# Side-chain changes in a minibinder against a Nocardia nuclear transport factor 2 family protein

The binder covered a largely hydrophobic surface, formed by a loop, neighbouring strands and flanking helices, on a nuclear transport factor 2 family protein from an unclassified Nocardia. All structures were modelled, and every statement about binding is a prediction calculated from those models, not a measurement.

Target sequence, possibly a single domain: MTATAQQRADIIDAATRLFWFIDIRDWDAFPGVFAEVVTLDYSSIWGGEPATVTPAQIRADWEKLIGSFDATQHLLGNHLVTVDGDHAELTAVFQAVHILANRFGSPRWTLGGTYRIGLHLVGGQWKVDSMVMTAQWADGNKDILTLASGGQRPAAA

Starting 75-residue minibinder: SNVEEKLRLLRRLMRQLRAMLGDSDAEFMDIAAVAKKAFSVAQEIIDDPGSSDDQKEEARESQAAIKALRFPMAL

The binder initially engaged this surface through its second and third helices, the loop preceding helix 2, and its C-terminal Leu75. Each design altered two binder residues and was compared with the baseline, the best design up to that point.

## 1. G22K and F39S

With G22K in helix 1 and F39S in helix 2, predicted affinity fell sharply. Gly22 had grazed the target's tail, while Phe39 had rested on target Gly47 and Gly48. No reliable complex was obtained, leaving the cause unresolved.

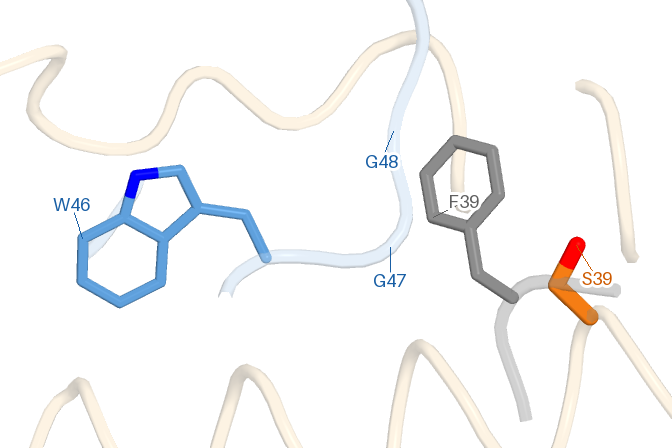
F39S beside target Trp46, Gly47 and Gly48, with the old side chain gray, the new one orange and target residues blue. In every panel, a dashed line is a polar contact in that particular model; a bond that most other predictions lack is treated as absent in the text.

## 2. I31E and M73F

I31E in helix 2 and M73F in helix 3 gave a predicted gain and became the baseline. Glu31 kept isoleucine's packing against target Lys142 and added a salt bridge. Met73 had only brushed target Trp46, whereas Phe73 packed against target Tyr42 and formed a backbone hydrogen bond to it. Charge pairing or aromatic packing could each have helped.

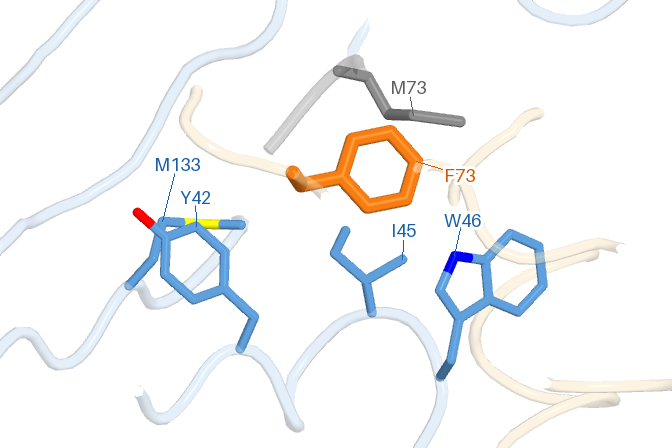
M73F near target Tyr42, Ile45, Trp46 and Met133, with the old binder superposed on the new pose.

## 3. E31R and F39A

The predicted effect of E31R with F39A was strongly negative. Arginine replaced the acidic partner of target Lys142 with a like charge, and alanine removed the ring lying on target Gly48. Repulsion was plausible, but there was no dependable pose to examine.

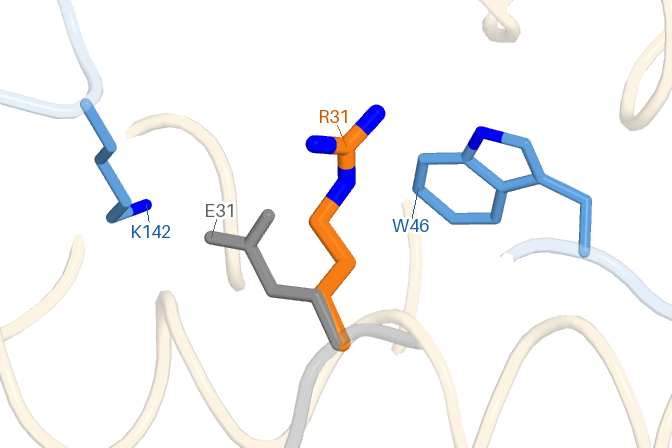
E31R near target Trp46 and Lys142, overlaid on the earlier pose.

## 4. D23E and E31Q

D23E in the loop, paired with E31Q, ranked far worse. Glu23 retained the backbone hydrogen bond to target Lys142, but Gln31 lost the salt bridge and most of its packing there. Binder Met20 and Ser24 also lost hydrogen bonds to target Lys142 and Asp143, respectively, suggesting that this edge of the interface had loosened.

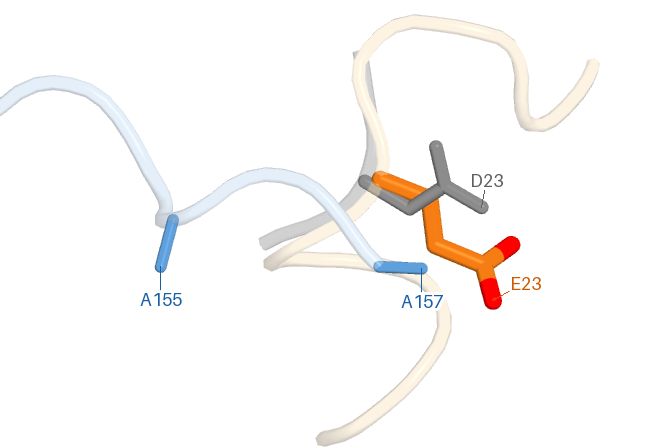
D23E near target Ala155 and Ala157.

## 5. E31R and K36Q

Combining E31R with K36Q in helix 2 produced a large predicted loss. Lys36 had lain along target Ser44 and Gly47; glutamine is shorter and uncharged. Placement was again uncertain. Both Arg31 designs had now fared badly, consistent with repulsion from target Lys142, though neither isolated it.

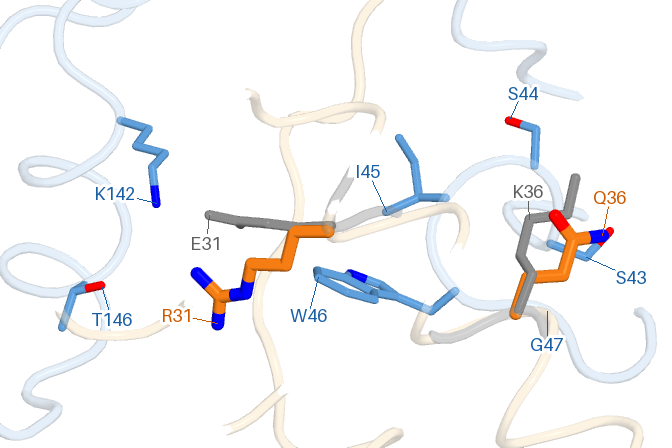
K36Q and E31R near target Ser43 to Gly47, Lys142 and Thr146, overlaid on the earlier pose.

## 6. S24T and A26L

Predicted affinity was lower with the loop changes S24T and A26L. Ser24 had hydrogen-bonded to target Asp143, and Ala26 had lightly touched target Lys142. Neither replacement held a stable contact, so the bulkier side chains may have disturbed the loop's fit.

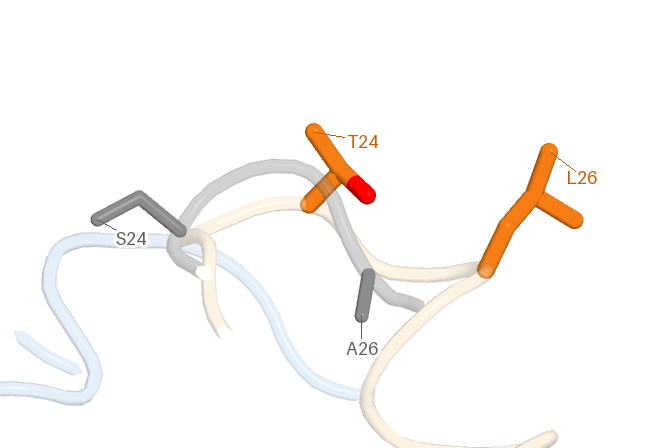
S24T and A26L, with the old binder superposed on the new pose and no target residue close enough to draw.

## 7. S24D and K36V

S24D together with K36V ranked much worse. Aspartate put a negative charge where serine had bonded to target Asp143, and valine lacked lysine's reach toward target Ser44 and Gly47. Without a credible pose, both explanations remained conjectural.

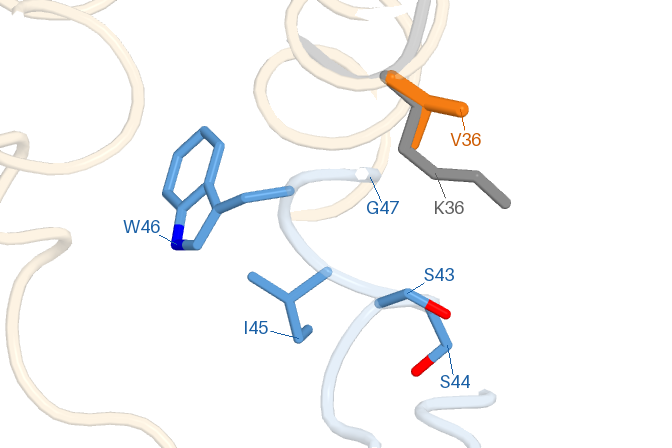
K36V beside target Ser43 to Gly47, overlaid on the earlier pose.

## 8. L69I and R70M

Predicted affinity rose greatly with L69I and R70M in helix 3, which set a new baseline. Ile69 gave up leucine's marginal contact with target Trp46, while Met70 packed against that ring as arginine had. The binder shifted: its Phe39 and Ile66 gained packing on target Trp46, and its Lys36 hydrogen-bonded to the backbone of target Ser44. Uncharged methionine may have suited this hydrophobic patch, although either change could have driven the movement.

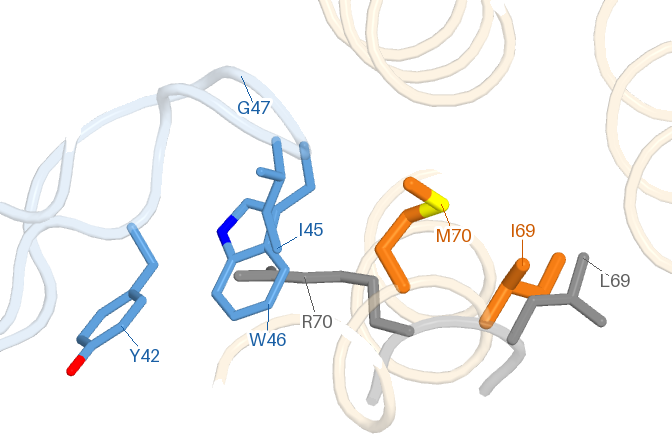
R70M and L69I near target Tyr42, Ile45, Trp46 and Gly47.

## 9. P72V and L75M

P72V in helix 3 and L75M at the C-terminus brought a steep predicted loss. Pro72 had met target Leu145 and Ser149; valine traded the latter for target Leu65. Met75 kept leucine's backbone hydrogen bonds and its packing on target Trp62, Leu65 and Ile66, but lost target Tyr42. Packing on target Trp46 also thinned, suggesting a poorer fit for the binder's C-terminal end.

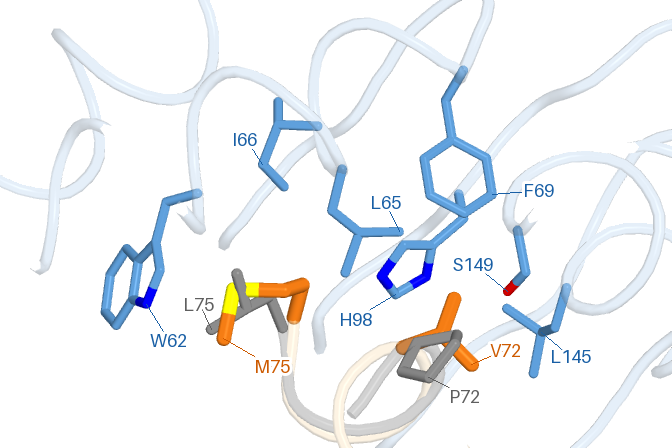
L75M and P72V near target Trp62, Leu65, Ile66, Phe69, His98, Leu145 and Ser149.

## 10. E31I and F39S

E31I with F39S ranked better and was carried forward. The restored Ile31 packed against target Lys142, showing the salt bridge to be dispensable here. Ser39 surrendered phenylalanine's packing on target Trp46 and Gly48, stayed against Gly47, and hydrogen-bonded to the Gly48 backbone. Glycine leaves its backbone accessible, which may favor a small hydroxyl side chain. F39S had also featured in design 1, so that loss probably reflected G22K or the earlier background.

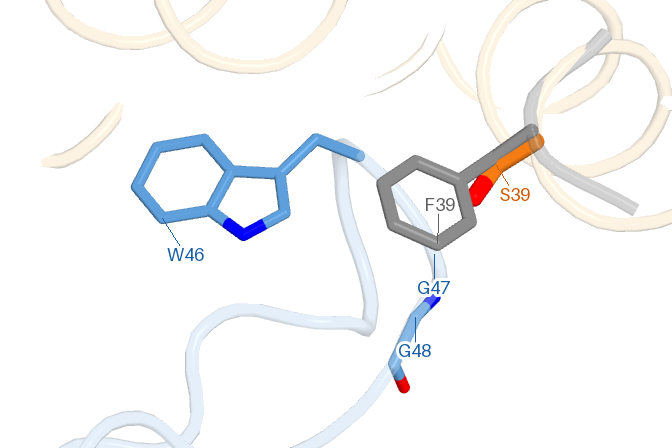
F39S beside target Trp46, Gly47 and Gly48.

## 11. F28W and P72Y

Introducing F28W in helix 2 and P72Y lowered predicted affinity substantially. Trp28 kept phenylalanine's contacts with target Ile45, Trp109, Leu111 and Ala138 and added Ala135. Tyr72 left target Leu145, reached Leu65, Phe69 and Ala148, and hydrogen-bonded to Ser68. However, binder Met29 lost target Ala135 and Trp137, and binder Ala32 lost target Ile45. The larger rings may have displaced their neighbours.

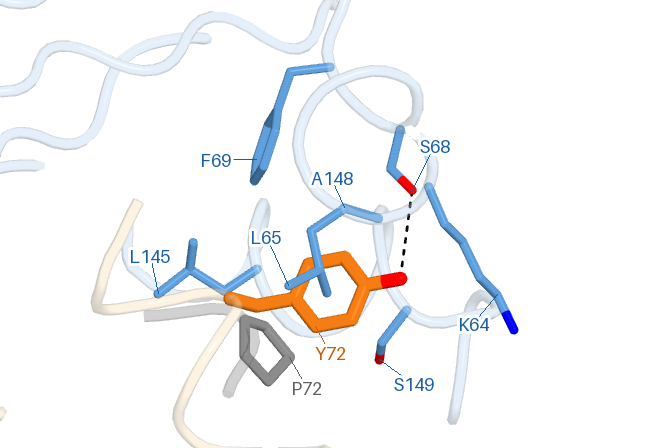
P72Y near target Lys64, Leu65, Ser68, Phe69, Leu145, Ala148 and Ser149.

## 12. R18Y and K36R

R18Y in helix 1 and K36R left predicted affinity about unchanged, and the baseline stood. Neither residue at position 18 engaged the target consistently. Arg36, long and basic like lysine, reproduced the packing on target Ser44 and Gly47 and the hydrogen bond to the Ser44 backbone.

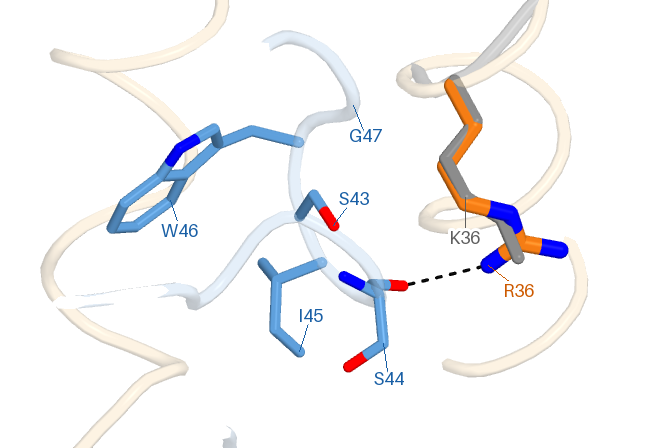
K36R beside target Ser43 to Gly47.

## 13. D25E and I31Y

For D25E in the loop and I31Y, the predicted effect was negative. Glu25 lost aspartate's slight contact with target Lys142, and Tyr31 only skimmed that lysine, where isoleucine had packed. Binder Ala26 also lost its backbone hydrogen bond to it. The ring perhaps fitted poorly against the lysine's aliphatic chain.

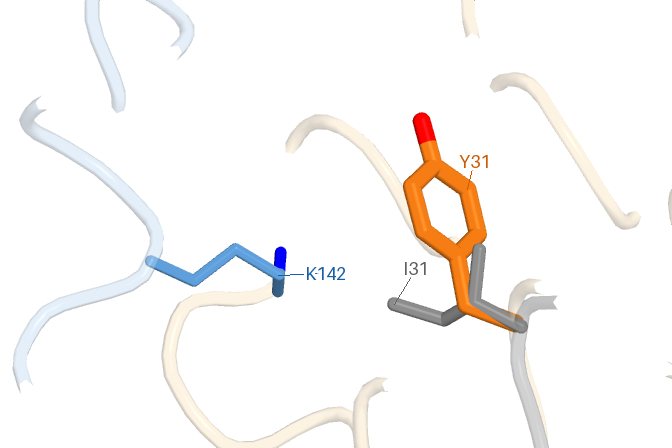
I31Y beside target Lys142.

## 14. M70W and P72F

M70W plus P72F caused a large fall in predicted affinity. Trp70 retained methionine's contacts with target Ile45 and Trp46, but Phe72 abandoned target Leu145 and Ser149 for Leu65. Binder Phe71 and Phe73 lost target Trp62 and Trp109, respectively, and binder Lys36 lost its hydrogen bond. The added bulk may have unseated helix 3.

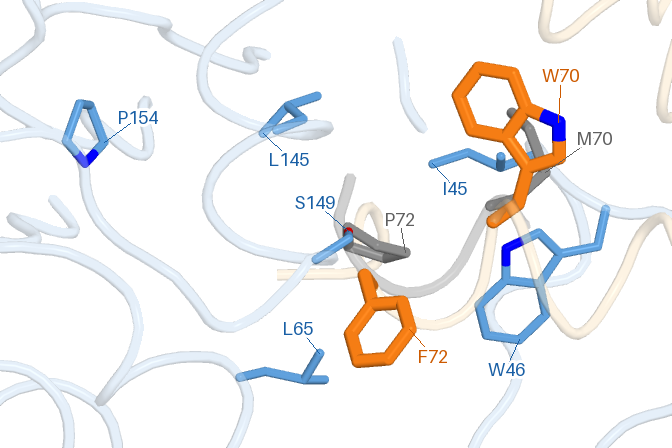
M70W and P72F near target Ile45, Trp46, Leu65, Leu145, Ser149 and Pro154.

## 15. K36H and I69L

The design carrying K36H and I69L ranked worse. His36 still touched target Gly47 but lost both packing and hydrogen bonding with target Ser44. Histidine's shorter reach was a likely cause, although position 69, which made no lasting contact either way, could have acted indirectly.

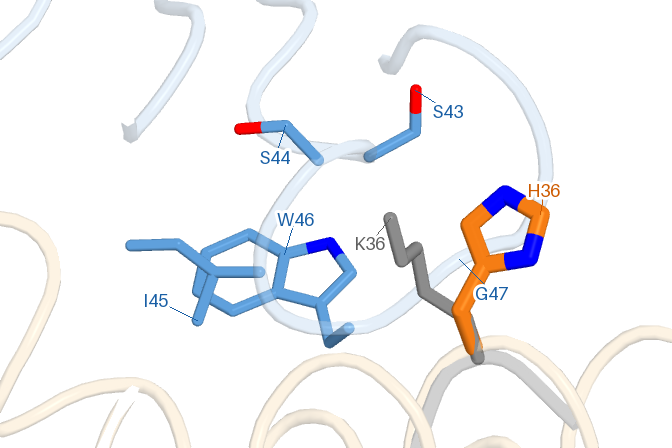
K36H beside target Ser43 to Gly47.

## 16. D25A and K36R

D25A with K36R had no clear predicted effect and was not retained. Ala25 dropped a marginal contact with target Lys142, apparently at little cost, while Arg36 again preserved lysine's interactions with target Ser44 and Gly47.

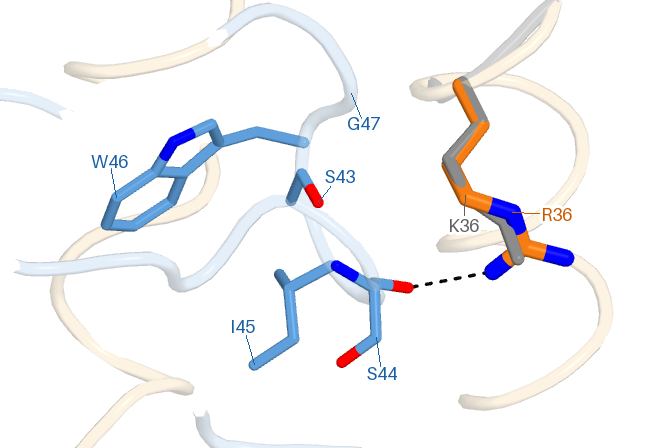
K36R next to target Ser43, Ser44, Ile45, Trp46 and Gly47.

## 17. I66V and L75T

I66V in helix 3 and L75T gave a predicted loss. Val66 still packed against target Trp46. Thr75 kept its backbone hydrogen bonds to target His74 and His98 but no longer reached target Tyr42 or Trp62. A smaller, polar side chain probably filled this hydrophobic pocket less well.

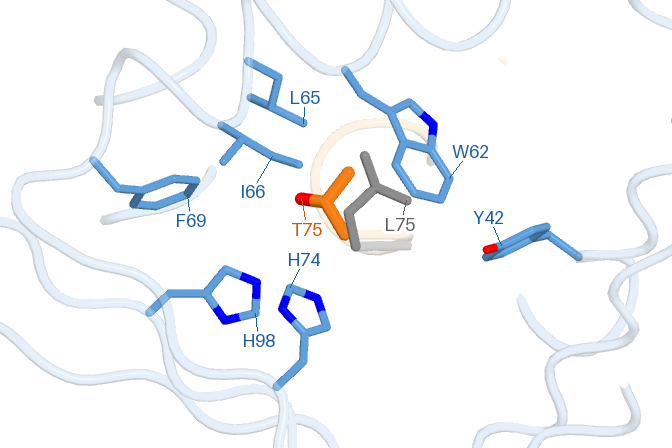
L75T near target Tyr42, Trp62, Leu65, Ile66, Phe69, His74 and His98.

## What the predictions favor

Design 10 was the best overall. It carried F39S, L69I, R70M and M73F, had a confidently modelled interface, and ranked far above the start in predicted affinity.

Final sequence: SNVEEKLRLLRRLMRQLRAMLGDSDAEFMDIAAVAKKASSVAQEIIDDPGSSDDQKEEARESQAAIKAIMFPFAL

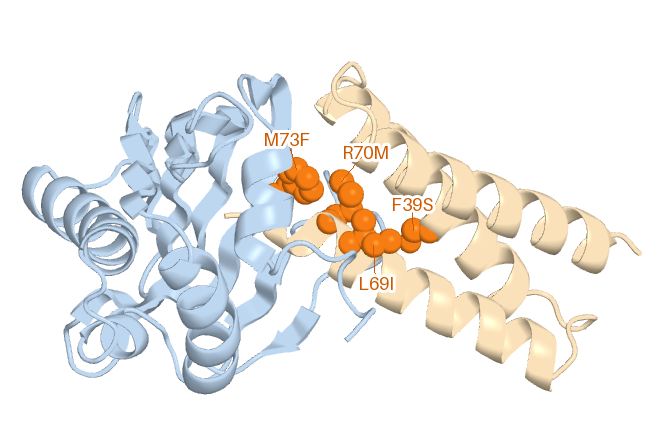
The final complex, with the target pale blue, the binder pale orange and side chains differing from the start as orange spheres.

Because changes came in pairs, preferences at single positions remain inferences. The predictions favored a hydrophobic helix 3, with binder Ile66, Met70, Phe71 and Ala74 around target Trp46, Pro72 against target Leu145 and Ser149, and Phe73 against target Trp109 and Leu145. Binder Leu75 filled the pocket formed by target Tyr42, Trp62, Leu65 and Ile66. On helix 2, Phe28 covered target Ile45, Trp109, Leu111 and Ala138, while Met29 lay along target Ala135 to Trp137.

At the edges, the models favored lysine or arginine at binder position 36 and, in the later pose, serine at 39, each hydrogen-bonding to the target's backbone. Target Lys142 was best served by backbone hydrogen bonds from binder Asp23 and Ala26 and by a side chain at 31 that packed against it, either isoleucine or glutamate.

The predictions argued against arginine, glutamine or tyrosine at binder position 31, shorter residues at 36, bulkier ones at 24, 26, 28 or 72, tryptophan at 70, and replacing Leu75. Added contacts did not ensure a predicted gain when neighbouring residues lost theirs.